Designing an antibody Fv against Cx9C motif-containing protein 4

The target is Cx9C motif-containing protein 4, mitochondrial, from Agaricomycetes incertae sedis.

Target sequence: MSQGTPKPSEPPCQAEACALQACLNKNTYSPDKCDQHLRKLYKCCQSMYDSTDGKGESTACPMQSVVLRWLKTHGESP

Starting Fv, numbered sequentially along each chain: VH: EVQLVESGGGLVQPGGSLRLSCAASGFKFTYESMHWVRQAPGKGLEWVGWIAPVVELTNYADSVKGRFTISADTSKNTAYLQMNSLRAEDTAVYYCARGFLWTFSQNPKVTPPDYWGQGTLVTVSS VL: DIQMTQSPSSLSASVGDRVTITCRASQDISDSLAWYQQKPGKAPKLLIYSADKLQSGVPSRFSGSGSGTDFTLTISSLQPEDFATYYCQQYDYFPLTFGQGTKVEIK

Backbone model:
């Protein structure tokens, strides 16, 4: 990912999104191999939504309802 | 094995409506992008639109915006194309096709589809 | 919208020939370019994605190259089963768009 000092304008969870992208690059048509990376991204997104009472935004995250549904169906509770 | 089976095609008059179904088997909707692509008789391929059920997003070609709606029912593992206000130029074989999300945000990128159904014919004629 | 222009619109070639089909995008699409094969009465089949990556199960006589706006599909030694229409498709920007197709006829 990027080098250098932290960038205050970097979207929340960008590092997790980049890690998922790297996995999907290796597994383009077998994305189920990247479930752990998606889980990490969505846990990060959940933390962002929790800390902002659901009002936070990130270009790396879908809507909160999507995050909650995915985590619930994959063995996680909010 | 992955299978996509389109159904719901037929003959309809201009101004009419049809709903196409794309029944999927061999996978459940998780990472998928589901596309509708049409091909008028003797013509090339035209992308109609897509849905990514996981991120609850759709997008449409300008030629069908406002008239067509793409949806999915994950409990039935099926995607749908609702076509309203049909016109003669909508006559085509309609394919559903599966690809995958490349990013999992509100503005996702997708892979090109790797599996296609066999298509269902829609004929719009008086 | 990104327009995709294929060349030629059709061609005739003999078994064993090297066949080259080109695709030009109206703007830079990086390497987000796919190639499909469609035989009469059948659904399209993905051959190449990311400009040069061969899809699983596709014969190695097919290859792709290019980036930016100019892309090429090559069949190194044409076989009888390669009679088909070939389409390029960009997937960098919505709406996704296809080239108009190139019909390859075997003599």
């Amino acid at each position: 990912m990027s080098q250098g000092t932290p960038k205050p304008s970097e979207p929340p969870c960008q590092a997790e999104a980049c890690a998922l992208q790297a996995c999907l690059n290796k597994n383009t048509y077998s994305p189920d191999k990247c479930d752990q990376h998606l889980r990490k991204l969505y846990k990060c997104c959940q933390s962002m939504y929790d800390s902002t009472d659901g009002k936070g935004e990130s270009t790396a995250c879908p809507m909160q309802s999507v995050v909650l549904r995915w985590l619930k169906t994959h063995g996680e509770s909010p | 094995e992955v299978q996509l089976v389109e159904s719901g095609g037929g003959l309809v008059q201009p101004g009419g409506s049809l709903r196409l179904s794309c029944a999927a088997s061999g996978f459940k909707f998780t990472y998928e992008s589901m596309h509708w692509v049409r091909q008028a008789p003797g013509k090339g391929l035209e992308w109609v639109g897509w849905i990514a059920p996981v991120v609850e997003l759709t997008n449409y070609a300008d030629s069908v915006k406002g008239r067509f709606t793409i949806s999915a029912d994950t409990s039935k593992n099926t995607a749908y194309l609702q076509m309203n206000s049909l016109r003669a130029e909508d006559t085509a074989v309609y394919y559903c096709a599966r690809g995958f999300l490349w990013t999992f945000s509100q503005n996702p990128k997708v892979t090109p589809p790797d599996y296609w159904g066999q298509g269902t014919l829609v004929t719009v004629s008086s | 919208d990104i327009q995709m222009t294929q060349s030629p619109s059709s061609l005739s070639a003999s078994v064993g020939d090297r066949v080259t089909i080109t695709c030009r995008a109206s703007q830079d699409i990086s390497d987000s370019l796919a190639w499909y094969q469609q035989k009469p009465g059948k659904a399209p089949k993905l051959l190449i994605y990311s400009a040069d990556k061969l899809q699983s199960g596709v014969p190695s006589r097919f290859s792709g190259s290019g980036s930016g706006t100019d892309f090429t599909l090559t069949i190194s030694s044409l076989q009888p089963e390669d009679f088909a229409t070939y389409y390029c498709q960009q997937y960098d920007y919505f709406p996704l768009t296809f080239g108009q197709g190139t019909k390859v006829e075997i003599k």

All structures and binding effects here are computed predictions, and none has been tested experimentally.

The first round makes heavy-chain M34I, and predicted binding is essentially unchanged. Neither methionine nor isoleucine keeps a steady contact with the target from this CDR-H1 position. The starting design remains the parent.

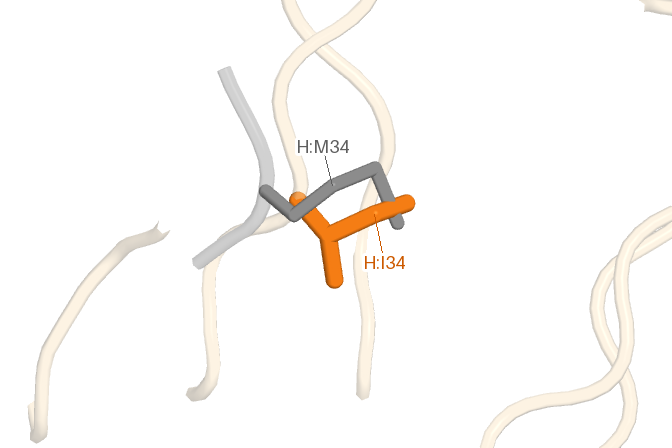
Heavy-chain M34I, with the old side chain gray and the new one orange; target residues, blue in the close-ups, are too distant to appear here. Here and below, any dashes link polar atoms that lie close in one sampled model; only those that persist from model to model count as bonds in the text.

Round two pairs heavy-chain F104I and T111L in CDR-H3, giving a predicted loss. In the parent, Phe104 lies against target Leu20, Leu24 and Leu38, and Thr111 against target Tyr29. Isoleucine may cover that leucine patch less well than a broad ring, but the variant cannot be placed reliably on the target, and either substitution could be responsible. Both are dropped.

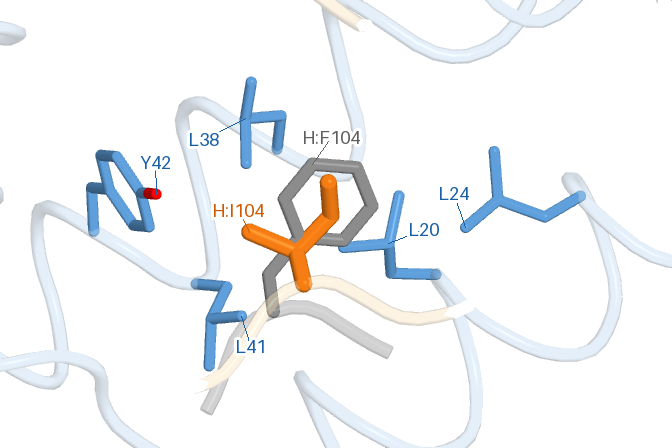
Heavy-chain F104I with target Leu20, Leu24, Leu38, Leu41 and Tyr42.

Heavy-chain E56F and T111Y come next, and the prediction is a loss. Glu56 in CDR-H2 rests on target Val66 and forms a salt bridge with target Arg69, which phenylalanine cannot do. Tyrosine at heavy-chain 111 also adds bulk beside target Tyr29. The modeled complex is too uncertain to show where either ring goes, and the parent stands.

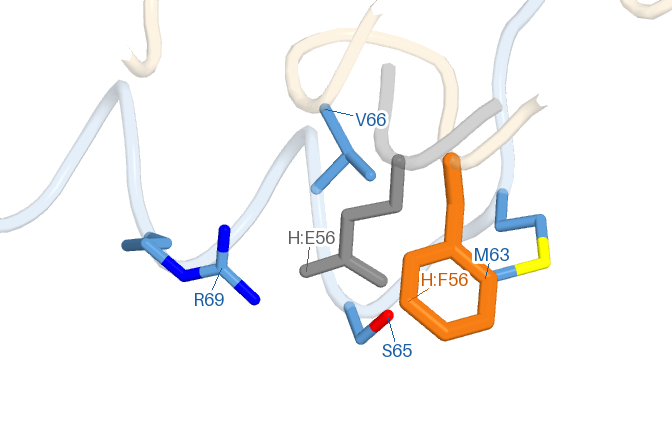
Heavy-chain E56F with target Met63, Ser65, Val66 and Arg69.

Round four combines heavy-chain Y31L and T111N with light-chain Y49E and Q55R, for a predicted loss. Heavy-chain Tyr31 in CDR-H1 spans target Pro31, Asp32, Asp35 and Leu38, hydrogen bonding to the side chain and backbone of Asp35. Leucine has neither its ring nor its hydroxyl. Heavy-chain Thr111 and light-chain framework Tyr49 both meet target Tyr29, the latter also covering target Thr28, while Gln55 in CDR-L2 only grazes Tyr29. Placing charges around that ring may be unfavorable, but with no dependable structure the causes cannot be separated. Nothing is kept.

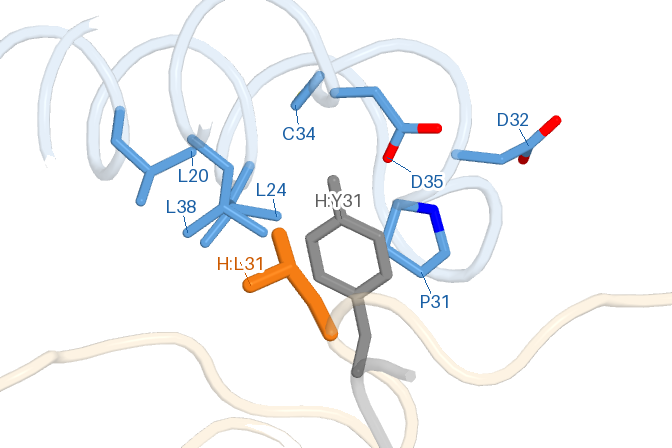
Heavy-chain Y31L with target residues including Pro31, Asp32, Asp35 and Leu38.

On its own, heavy-chain E56T brings a predicted loss in round five. Threonine is short and neutral, so it cannot replace the glutamate's salt bridge to target Arg69. Although the variant's placement is uncertain, this single substitution suggests that the charge and reach of Glu56 matter. The glutamate stays.

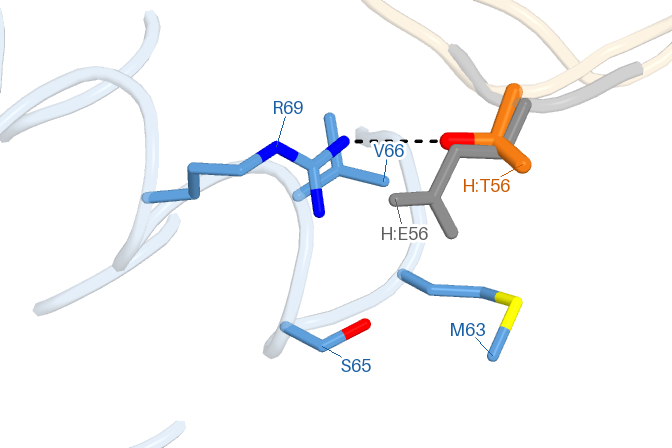
Heavy-chain E56T with target Met63, Ser65, Val66 and Arg69.

Round six makes heavy-chain W102L in CDR-H3 and yields a predicted gain. The tryptophan spreads over target Gln21, Leu24 and Asn25, whereas leucine holds only Leu24. The rest of the loop picks up contacts, however: heavy-chain Thr103 meets target Gln21, heavy-chain Gln106 hydrogen bonds to the backbone of target Cys61, and heavy-chain Thr111 reaches target Thr28. The smaller side chain probably lets the loop settle while preserving the hydrophobic contact. This variant becomes the parent.

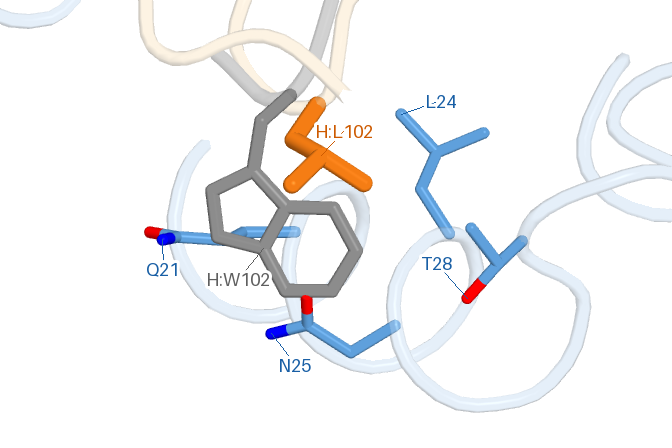
Heavy-chain W102L with target Gln21, Leu24, Asn25 and Thr28.

In the same loop, heavy-chain S105W produces a predicted loss. Serine only skims target residues Thr59 to Pro62, while tryptophan lies across target Gln14, Ala17, Cys18, Gln21 and Ala60, and heavy-chain Val55 now meets target Pro62. Against that, heavy-chain Tyr31 loses target Asp32, and the hydrogen bond from heavy-chain Gln106 to target Cys61 disappears. Accommodating the indole seems to disturb the existing fit more than its new contacts repay, so serine is retained.

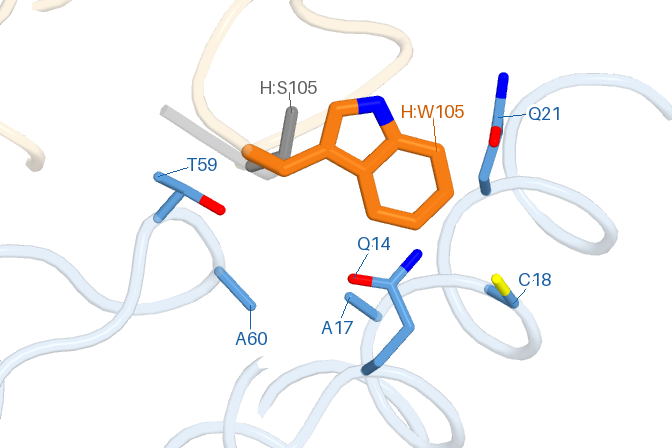
Heavy-chain S105W, with the old binder laid onto the new pose, beside target Gln14, Ala17, Cys18, Gln21, Thr59 and Ala60.

Round eight tries heavy-chain L101V in CDR-H3, with a predicted loss. Both side chains make only glancing contact with target Leu24, so the contacts do not explain the result. The parent keeps leucine.

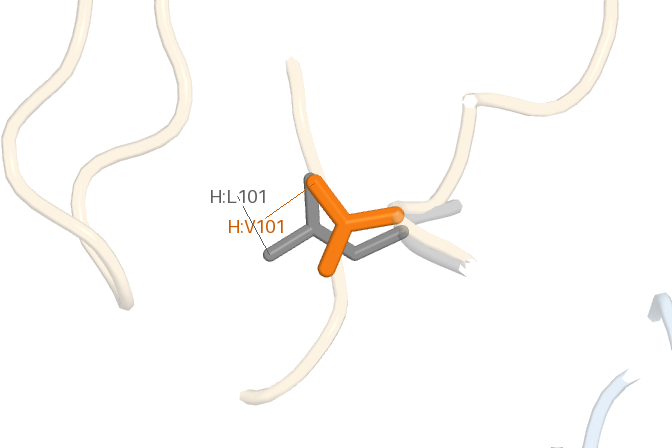
Heavy-chain L101V, with no target residue near enough to draw.

With heavy-chain P112F, round nine comes out as a predicted loss. The backbone of this CDR-H3 proline hydrogen bonds to target Tyr29, whereas phenylalanine lacks that bond and merely brushes target Thr28 and Tyr29. Neighboring heavy-chain Thr111 loses its packing against both, and heavy-chain Gln106 loses its bond to target Cys61. A bulky residue here probably shifts the loop. The substitution is discarded.

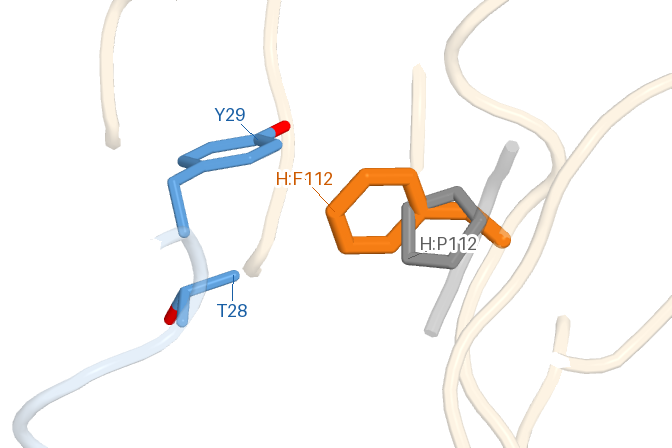
Heavy-chain P112F with target Thr28 and Tyr29.

Round ten joins heavy-chain L102I to light-chain Y49N, and the predicted loss is large. Isoleucine contacts target Gln21 instead of Leu24, trading a hydrophobic partner for a polar one. Asparagine scarcely reaches target Tyr29, where the light-chain tyrosine covers both it and Thr28. Target Tyr29 also loses its packing with heavy-chain Thr111 and light-chain Leu46, and its hydrogen bond to heavy-chain Pro112. The loosening of this pocket is a likely cause, though neither substitution is tested alone. The parent is unchanged.

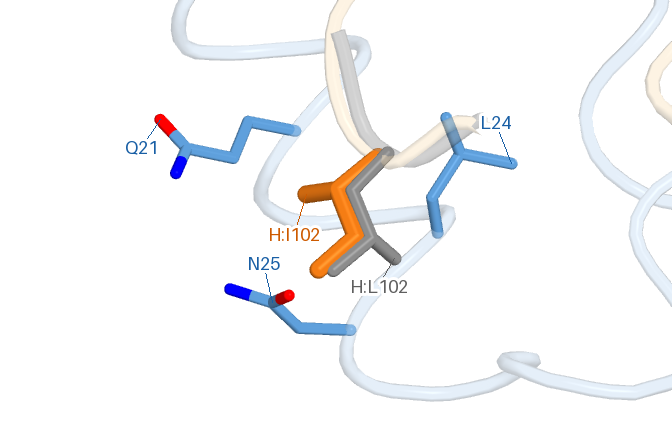
Heavy-chain L102I with target Gln21, Leu24 and Asn25.

Heavy-chain D114W with light-chain Q55M leaves predicted binding about level in round eleven. Tryptophan in CDR-H3 sits against target Tyr29 as the aspartate does, and methionine turns a marginal contact with that ring into a firm one. The extra hydrophobic surface brings no evident net benefit, and the pair is not carried forward.

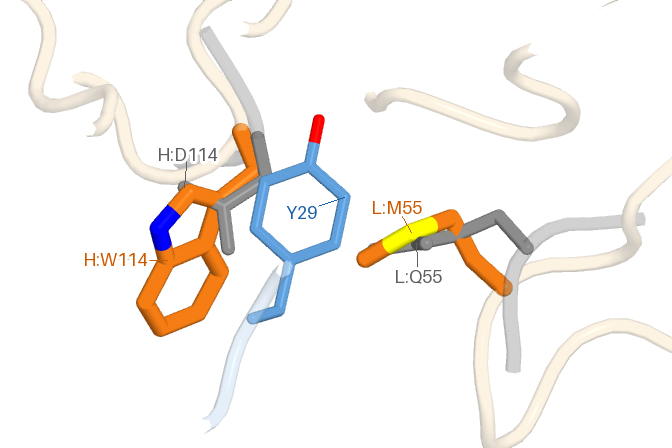
Heavy-chain D114W and light-chain Q55M with target Tyr29.

Round twelve makes heavy-chain V55I and L57I in CDR-H2, for a predicted gain. Val55 hardly reaches target Tyr42 and Val66, while the longer isoleucine packs against target Pro62 and Val66. Heavy-chain position 57 has no persistent contact before or after. Better filling of a nonpolar patch by Ile55 is plausible, but an indirect contribution from Ile57 cannot be excluded. Both enter the parent.

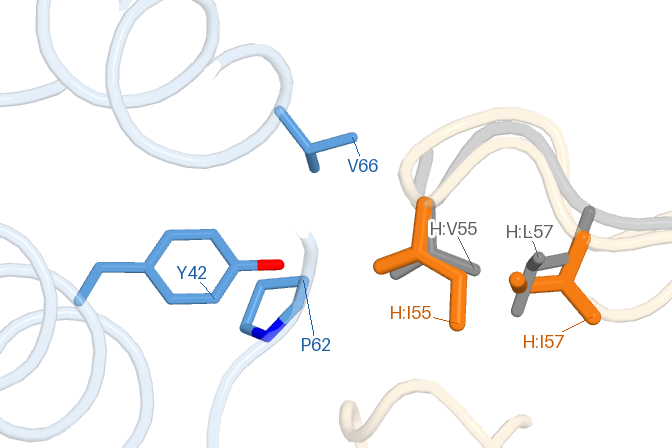
Heavy-chain V55I and L57I with target Tyr42, Pro62 and Val66.

Next, heavy-chain F100M and light-chain Y49V together give a predicted loss. Methionine in CDR-H3 keeps the phenylalanine's contacts with target Tyr29 and Pro31 and adds Thr28, but the light-chain valine has no steady hold on the target. Target Tyr29 again loses heavy-chain Thr111 and the bond to heavy-chain Pro112, while heavy-chain Tyr31 loses its packing against target Asp35. The resemblance to round ten suggests that light-chain Tyr49 helps hold the pocket together. Neither substitution is kept.

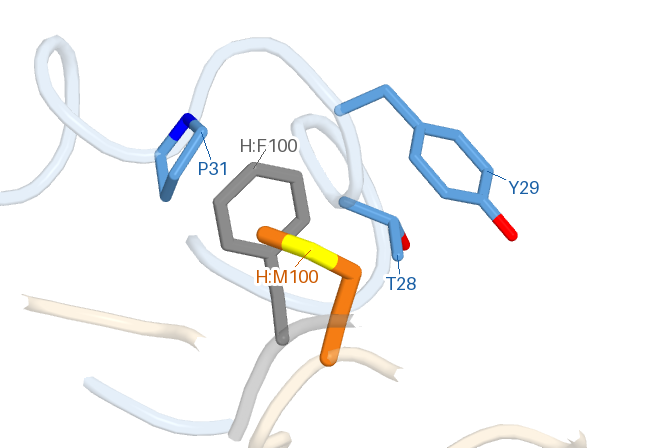
Heavy-chain F100M with target Thr28, Tyr29 and Pro31.

Round fourteen introduces heavy-chain V54T, F100V, P112G and P113F, and the result is a predicted gain. In CDR-H2, Val54 only grazes target Tyr42, Val66 and Trp70, whereas Thr54 hydrogen bonds through its backbone to target Arg69. In CDR-H3, Val100 still meets target Tyr29 and Pro31, so those contacts need no ring. Gly112 preserves the backbone bond to target Tyr29 that phenylalanine lost, consistent with a need for a compact residue. Phe113 lightly touches the same tyrosine, where proline has no steady contact. The credit cannot be assigned to any one substitution, and all four pass into the parent.

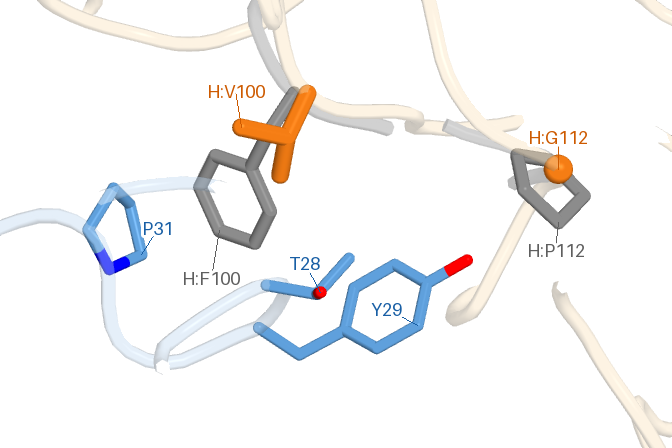
Heavy-chain F100V and P112G with target Thr28, Tyr29 and Pro31.

In round fifteen, heavy-chain Y31Q and F113A cause a large predicted loss. The parent's Tyr31 packs against target Leu24, Pro31, Asp32, Asp35 and Leu38, and hydrogen bonds to the backbones of target Cys34 and Asp35 and to the Asp35 side chain. Glutamine retains only the Pro31 and Leu38 contacts and the side-chain bond. Heavy-chain position 113 stays at the fringe of target Tyr29 either way, so removing Tyr31 is the likelier cause, though it is not isolated. Both are rejected.

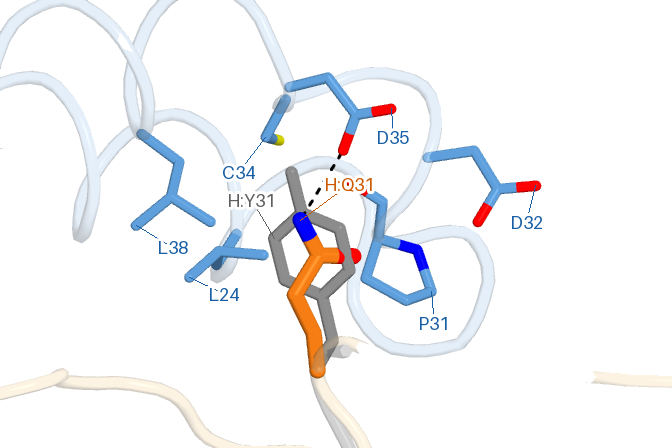
Heavy-chain Y31Q with target Leu24, Pro31, Asp32, Cys34, Asp35 and Leu38.

The best design is therefore the parent from round fourteen, carrying heavy-chain V54T, V55I, L57I, F100V, W102L, P112G and P113F with the original light chain. It shows a large predicted gain over the start, and its interface is modeled with confidence.

Final Fv: VH: EVQLVESGGGLVQPGGSLRLSCAASGFKFTYESMHWVRQAPGKGLEWVGWIAPTIEITNYADSVKGRFTISADTSKNTAYLQMNSLRAEDTAVYYCARGVLLTFSQNPKVTGFDYWGQGTLVTVSS VL: DIQMTQSPSSLSASVGDRVTITCRASQDISDSLAWYQQKPGKAPKLLIYSADKLQSGVPSRFSGSGSGTDFTLTISSLQPEDFATYYCQQYDYFPLTFGQGTKVEIK

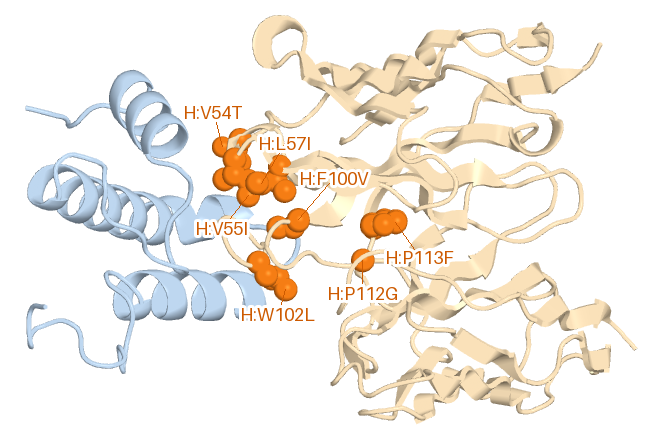
The final complex, with the target pale blue, the binder pale orange and side chains that differ from the start as orange spheres.

The predictions favor a binder that encloses target Tyr29 between its chains, using light-chain Leu46 and an aromatic Tyr49 together with heavy-chain Thr111, Asp114, a hydrophobic residue at 100, and proline or glycine at 112 for the backbone hydrogen bond. They favor tyrosine at heavy-chain 31, combining packing with hydrogen bonds around target Asp35. The target's Leu20, Leu24 and Leu38 patch suits heavy-chain Phe104 and a leucine rather than tryptophan at 102. Near target Val66 and Arg69, the preferred arrangement has an aliphatic heavy-chain Ile55, an acidic Glu56 and a backbone hydrogen bond from position 54.

The predictions argue against bulky aromatics at heavy-chain 105 or 112, shortening heavy-chain Leu101 to valine, and removing the charge of heavy-chain Glu56. Every variant replacing heavy-chain Tyr31, Phe104 or Thr111, or light-chain Tyr49, also shows a predicted loss, though always alongside other substitutions. Added contact appears useful mainly when it leaves these anchors in place.